# A nanobody against a Luteococcus PaaI family thioesterase

The site on this PaaI family thioesterase from Luteococcus mixes acidic side chains, small hydrophobic ones and exposed backbone across several strands and their neighbouring loops. A binder must cover the nonpolar patches without burying polar groups that lack a partner.

Target sequence: MGFNEHNGITVGDGPTVHMVADERVRNGSGSMHGGMFVALLDSAMGRAIRLRVGEGPVILTMQLSSTFLHKAHLGDELVATGEVVRLSRRTAFANGELVRASDGQVLAQAQGTFALRHLGGVGGGVDGSA

Starting nanobody: QVQLVESGGGLVQPGGSLRLSCAASGSDFPFDIVGWYRQAPGEQRESVASMSDDGSARYADSVKGRFTISRDNAKNTVALQMNSLKPEDTAVYYCHALHLRIRRSKAYWGQGTQVTVSS

This is the structural model for those sequences.
């Protein structure tokens, strides 16, 4: 069981990632653990990049910065949306935004830098002399 | 402006079925997410089922296998087929829609329709 499946995180066909805040992710104050916000944002940004680049490259998070604005409560349906800001062959920059579906309130925002690793395309390594 | 209007609620015996429908009007269809929430007396409103623009659906654990959400973008409607109803399904059911726009996401609600499951 992978991380998303274990935590009830679902990925749509668009650049969105969904989750319902439940007991598995509750912190000691009765609200959702902030780390789960980051996981949703990272996945959504990665999804947005995947939609732009297709299934070829491996997408690796290099850096992610997030700002937590409001709590989520048990039962809230959460949706993270990713948006590609800039895309080059080896690097992608993206924004993410996490909202509560019921009222559209922004719970967290993120920006991130992602590496794109293109495997098996042109003779990997140095100059192809191998 | 967007309006959501529910229909199909009512009284039904345990084990029975109901089909809720929600008609949407306004210039912003299709929504990124449409869905159904419910609220029983003294409880918090909870998501029951939702569907993304791509047709993927999500359900609360308490209703999986019994409820089915569907949408018809041409008619701007969303429906909830509720089978094998139980007394604990008694609640006001609300149609819900969400437009996702970074910095400008907006949610819309219907007025609600009562579902009562009782002998």
């Amino acid at each position: 069981m992978g991380f998303n499946e274990h935590n009830g995180i679902t990925v749509g066909d668009g650049p969105t990632v969904h989750m319902v805040a439940d007991e598995r992710v509750r912190n000691g104050s009765g609200s959702m653990h902030g780390g789960m916000f980051v996981a949703l944002l990272d996945s959504a940004m990665g999804r947005a990049i995947r939609l732009r680049v297709g299934e070829g490259p491996v997408i690796l998070t290099m850096q992610l910065s997030s700002t937590f604005l409001h709590k989520a409560h048990l039962g809230d349906e959460l949706v993270a949306t990713g948006e590609v800001v800039r895309l080059s062959r080896r690097t992608a920059f993206a924004n993410g935004e996490l909202v509560r579906a019921s009222d559209g309130q922004v719970l967290a925002q993120a920006q991130g830098t992602f590496a794109l690793r293109h495997l098996g395309g042109v003779g990997g390594g140095v100059d192809g002399s191998a | 402006q967007v309006q959501l209007v529910e229909s199909g609620g009512g009284l039904v015996q345990p084990g029975g079925s109901l089909r809720l429908s929600c008609a949407a009007s306004g210039s912003d269809f299709p929504f990124d997410i449409v869905g159904w929430y419910r609220q029983a007396p003294g409880e918090q409103r909870e998501s029951v089922a939702s569907m993304s623009d791509d047709g993927s659906a999500r359900y609360a654990d308490s209703v999986k296998g019994r409820f089915t959400i569907s949408r018809d973008n041409a008619k701007n409607t969303v429906a909830l087929q509720m089978n094998s109803l139980k007394p604990e399904d008694t609640a006001v059911y609300y149609c819900h829609a969400l437009h996702l726009r970074i910095r400008r996401s907006k949610a819309y609600w219907g007025q609600g329709t009562q579902v009562t499951v009782s002998s």

Every structure and every verdict on binding here comes from computation, with no experiment behind it. Numbering runs sequentially along each chain rather than by an antibody scheme. Mutations are always in the nanobody, and each variant is compared with the parent sequence, the best design up to that point.

## 1. I33L

I33L in CDR1 scores about level with the parent sequence and is not kept. Isoleucine lies against target H18 and V79, while leucine meets target E77 instead. Moving the branch point of the side chain swaps partners at no apparent cost.

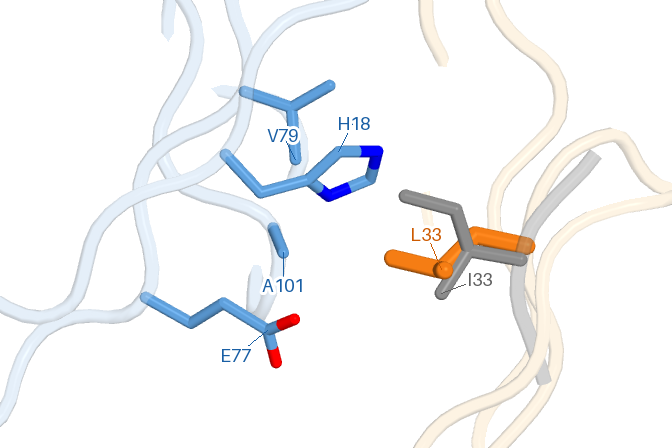
I33L near target H18, E77, V79 and A101, with the old side chain gray, the new one orange and target residues blue. Throughout, dashed lines are the polar contacts of just the one model drawn; the text goes by what most predictions agree on, which may be fewer bonds.

## 2. L98Y+I102V

With L98Y+I102V in CDR3, the variant is expected to be a far weaker binder. In the parent sequence, L98 rests on target A101, and I102 on target E83 and E97. The variant cannot be placed reliably on the target, so the bulkier tyrosine, the shorter valine or both could be responsible.

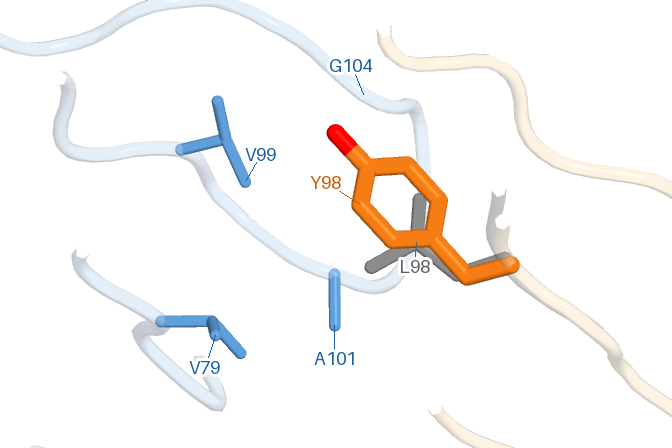
L98Y near target V79, V99, A101 and G104.

## 3. R101K

R101K in CDR3 leaves predicted binding essentially unchanged and is set aside. Both side chains are positive, and both only graze target E97.

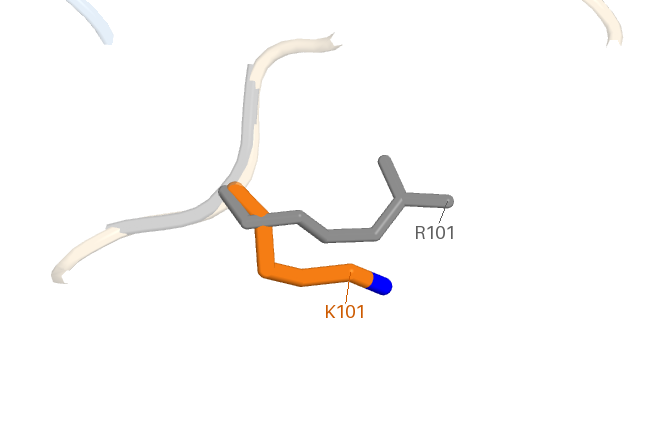
R101K, with no target residue close enough to draw.

## 4. S56N+R103G

S56N+R103G is superior by the score and becomes the parent sequence. In CDR2, position 56 trades a faint touch on target G12 for one on T10. In CDR3, position 103 keeps its backbone hydrogen bond to target E97, which needs no side chain.

Elsewhere, binder D53 gains hydrogen bonds to target T16, H18 and the D13 backbone. Binder D54 loses its bond to D13 along with their like-charge encounter, and binder S47 loses its bond to target E77. This rearrangement may help, but neither mutation can be credited alone.

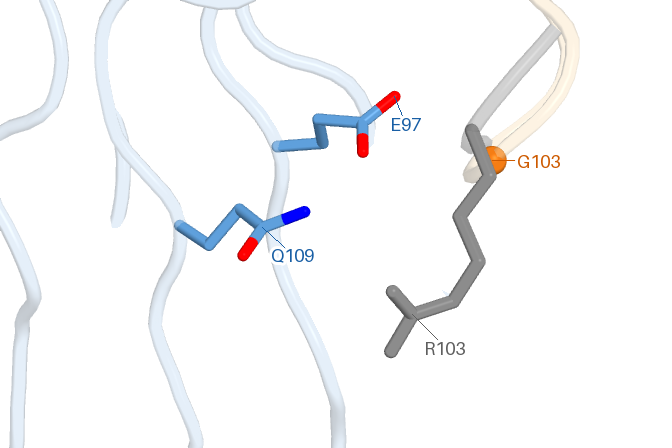
R103G near target E97 and Q109.

## 5. L98F+I102T

The pair L98F+I102T is inferior by the score. Phenylalanine reaches target V99 and G104 as well as A101. Threonine, however, hardly meets target E97, where isoleucine covers T81, G82, E83, N95, G96 and E97. Losing that broad hydrophobic cover is a plausible cause, though the mutations are not separated and CDR2 contacts also shift.

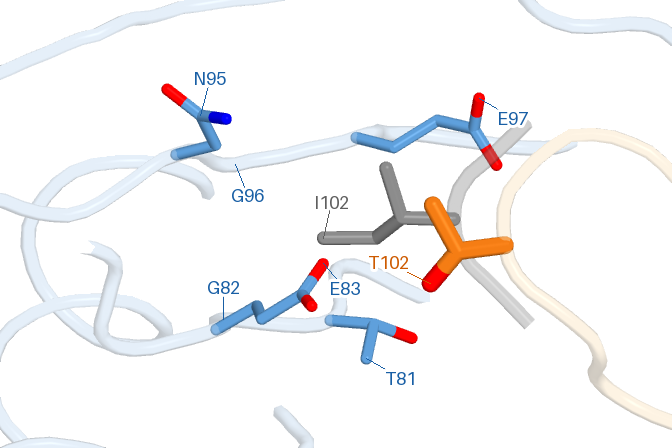
I102T near target T81, G82, E83, N95, G96 and E97.

## 6. D53T

D53T in CDR2 makes no real difference to the score, so aspartate stays. Threonine gives up the hydrogen bonds to target D13, T16 and H18 and finds no lasting contact. Those bonds may be worth little more than the cost of stripping water from a carboxylate.

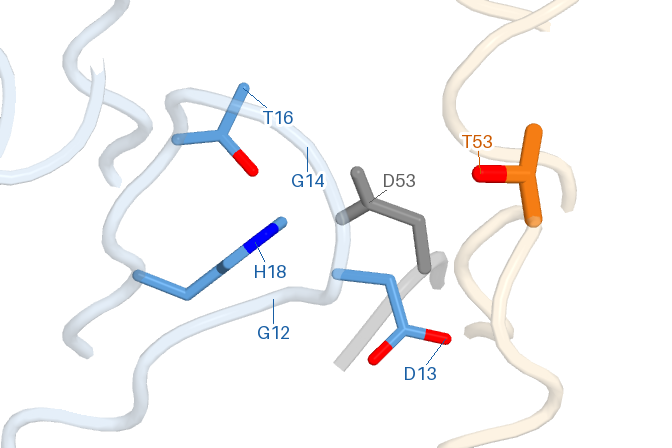
D53T near target G12, D13, G14, T16 and H18.

## 7. D53S

D53S also ties with the parent sequence and is not adopted. Serine loses the same bonds. As with threonine, binder D54 moves from target T10 and H18 to D13, and binder R58 settles against target H18, suggesting that CDR2 has several comparable arrangements.

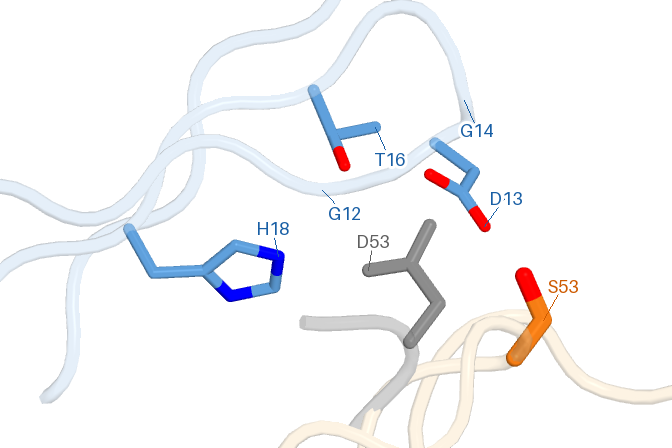
D53S near target G12, D13, G14, T16 and H18.

## 8. G103K

G103K is expected to give a weaker binder. The backbone hydrogen bond to target E97 survives and lysine adds no salt bridge, so the contacts do not explain the drop. Glycine may allow a loop shape that is less comfortable for a residue with a side chain.

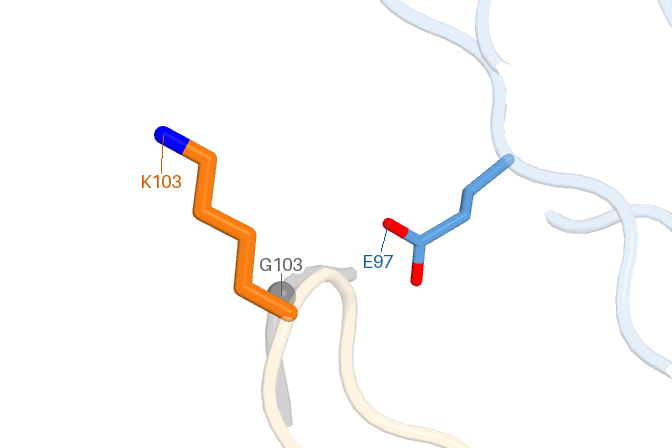
G103K near target E97.

## 9. A107Y

By the score, A107Y in CDR3 is far inferior. Alanine sits against target D103, whereas the tyrosine variant yields no trustworthy model of the complex. There is probably too little room for a ring beside this target loop.

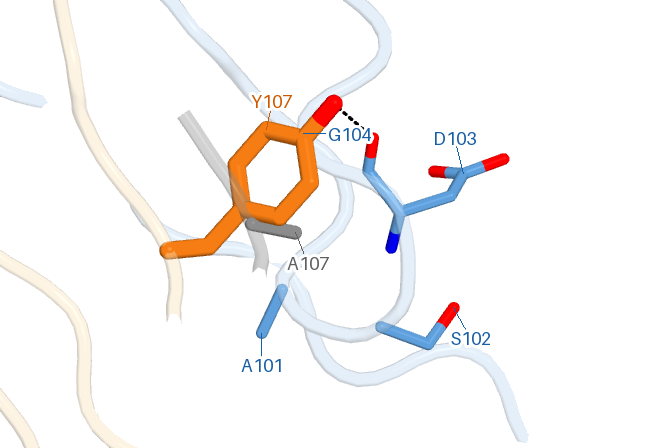
A107Y near target A101, S102, D103 and G104.

## 10. P30I

P30I in CDR1 is expected to make a stronger binder and is carried forward. Neither residue holds a steady contact with the target, so the effect is presumably indirect, perhaps from releasing proline's restraint on the backbone. Binder D54 gains contact with target G12. Binder D53 drops its bonds to target T16 and H18 and now bonds to the D13 backbone through its side chain, despite the nearby like charge.

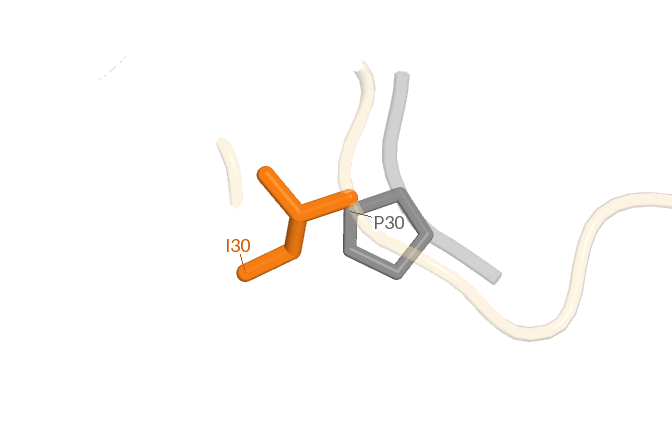
P30I, with no target residue close enough to draw.

## 11. H96W

A much weaker binder is expected from H96W in CDR3. Histidine lies against target A101 and S102 and hydrogen-bonds to the backbone of both. Tryptophan keeps the packing but only the A101 bond, and binder D53 loses its bond to target D13. The larger ring, with one nitrogen instead of two, probably fits this loop less well.

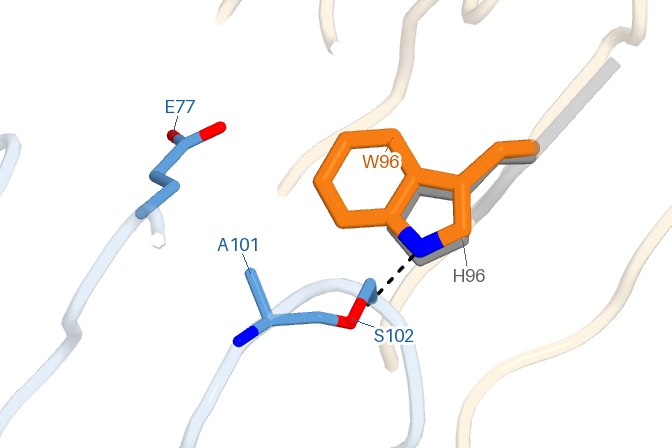
H96W near target E77, A101 and S102.

## 12. R58T

R58T in CDR2 is inferior by the score. Arginine hydrogen-bonds to target T10 and the backbones of G8 and H18, and lies across V20. Threonine merely brushes V20, apparently lacking the reach and the multiple donors needed to bridge these groups.

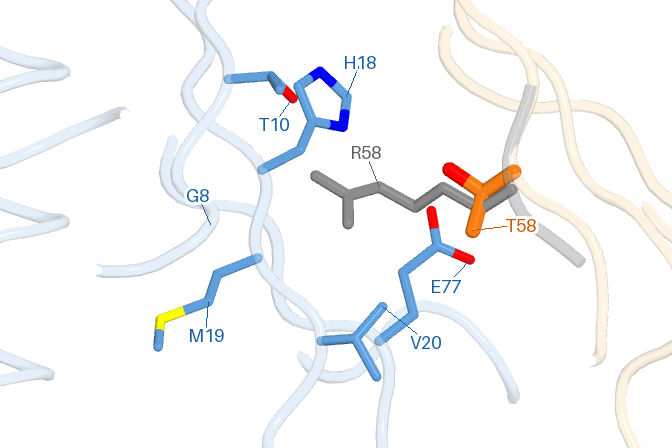
R58T near target G8, T10, H18, M19, V20 and E77.

## 13. L100A

L100A in CDR3 is far superior by the score and becomes the parent sequence. Leucine presses on target V79, while alanine only skims V79 and T81. Binder D53 gains packing on target G12 and D13 and a hydrogen bond to the G14 backbone, although binder H96 loses its bond to target S102. Leucine may have acted as a wedge, with its removal letting the rest of the interface settle.

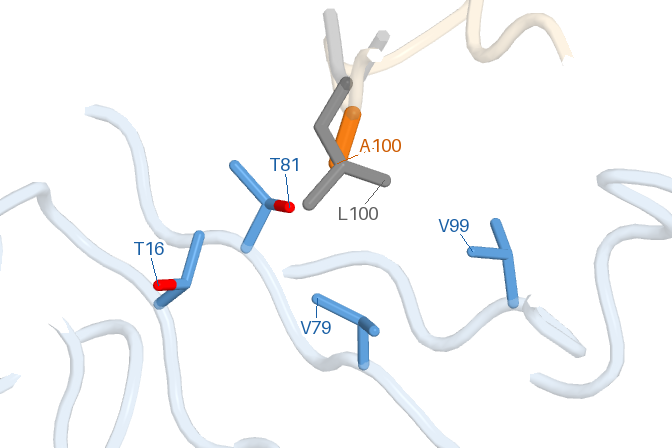
L100A near target T16, V79, T81 and V99.

## 14. D53S+H96F

D53S+H96F is expected to be a far weaker binder. Serine still contacts target D13 but loses G12 and G14. Phenylalanine cannot form histidine's hydrogen bond to target A101 and scarcely meets E77 and A101, while binder Y37 leaves target S102. Since D53S was neutral earlier and H96W costly, H96F is the likelier cause, but D53 has gained contacts since then and may share the blame.

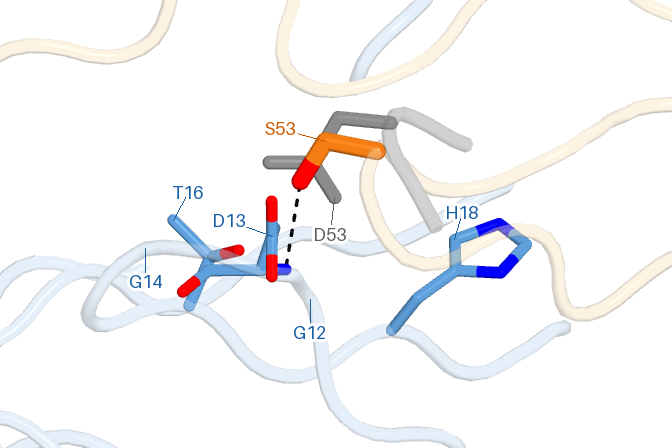
D53S near target G12, D13, G14, T16 and H18.

## 15. S52L

The score rates S52L in CDR2 inferior. Leucine adds target T10 to serine's contact with H18, and binder Y37 and S47 gain hydrogen bonds to target E77. However, binder I33 loses E77, and binder D54 comes close to the like charge of target D13. The extra bulk may push CDR2 into a poorer position.

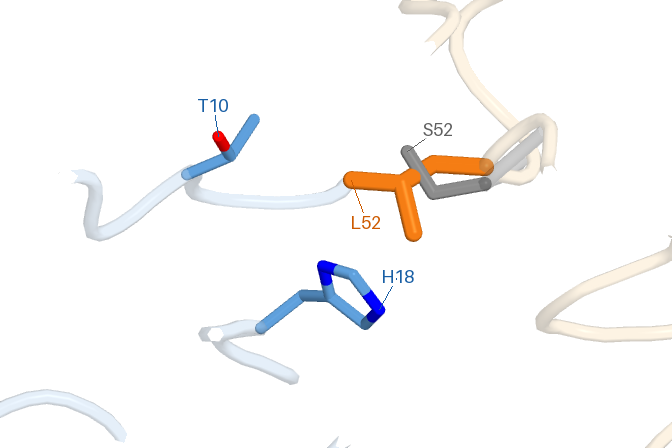
S52L near target T10 and H18.

## 16. D32N

D32N in CDR1 is on a par with the parent sequence by the score and is not retained. Either residue lies at the fringe of target T16 and H18. Removing the charge brings no net benefit, and binder D53 loses contacts with target G12 and G14.

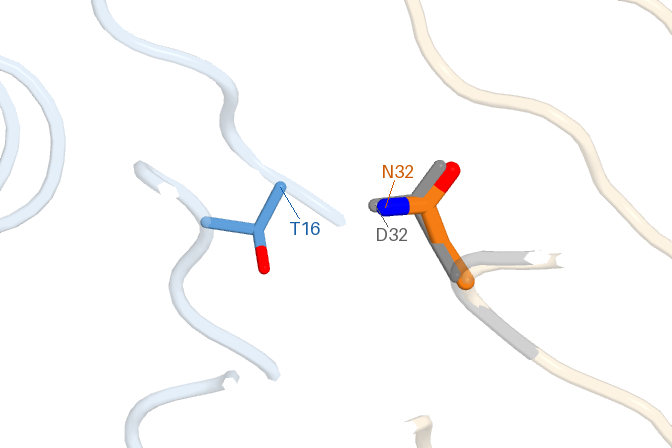
D32N near target T16.

## 17. R101K

On the current parent sequence, R101K again leaves predicted binding about the same, and arginine stays. Both residues remain only marginally in touch with target E97.

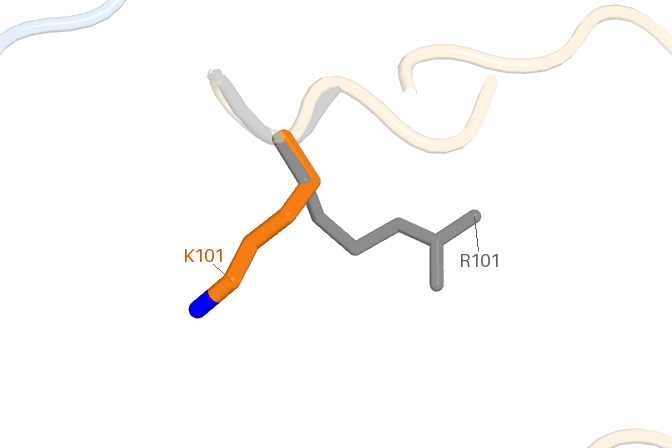
R101K, with no target residue close enough to draw.

## What the target asks of a binder

The best design carries P30I+S56N+L100A+R103G. It is expected to be a far stronger binder than the starting nanobody, and its interface is modelled with confidence.

Final sequence: QVQLVESGGGLVQPGGSLRLSCAASGSDFIFDIVGWYRQAPGEQRESVASMSDDGNARYADSVKGRFTISRDNAKNTVALQMNSLKPEDTAVYYCHALHARIGRSKAYWGQGTQVTVSS

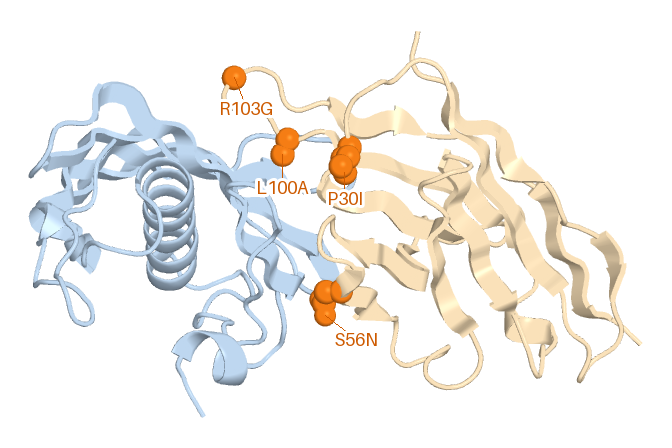
The whole final complex, with the target pale blue, the binder pale orange and side chains that differ from the start as orange spheres.

The predictions favor polar groups that reach the target's exposed backbone: histidine at binder position 96 for target A101, and arginine at 58 for target G8 and H18, with a further bond to T10. They also appear to favor isoleucine at 102 across the target strands bearing T81 to E83 and N95 to E97, although that position was only changed alongside 98. Binder I33 and L98 cover target V79, while framework Y37 and W109 rest on target S102.

Small residues are favored at binder positions 52, 100, 103 and 107, and isoleucine is preferred to proline at 30. Positions 32, 33 and 101 tolerate conservative swaps, and 53 accepted serine or threonine in an earlier parent sequence. The predictions argue against large aromatics at 96 or 107, against shortening R58, and against adding bulk merely to gain contacts.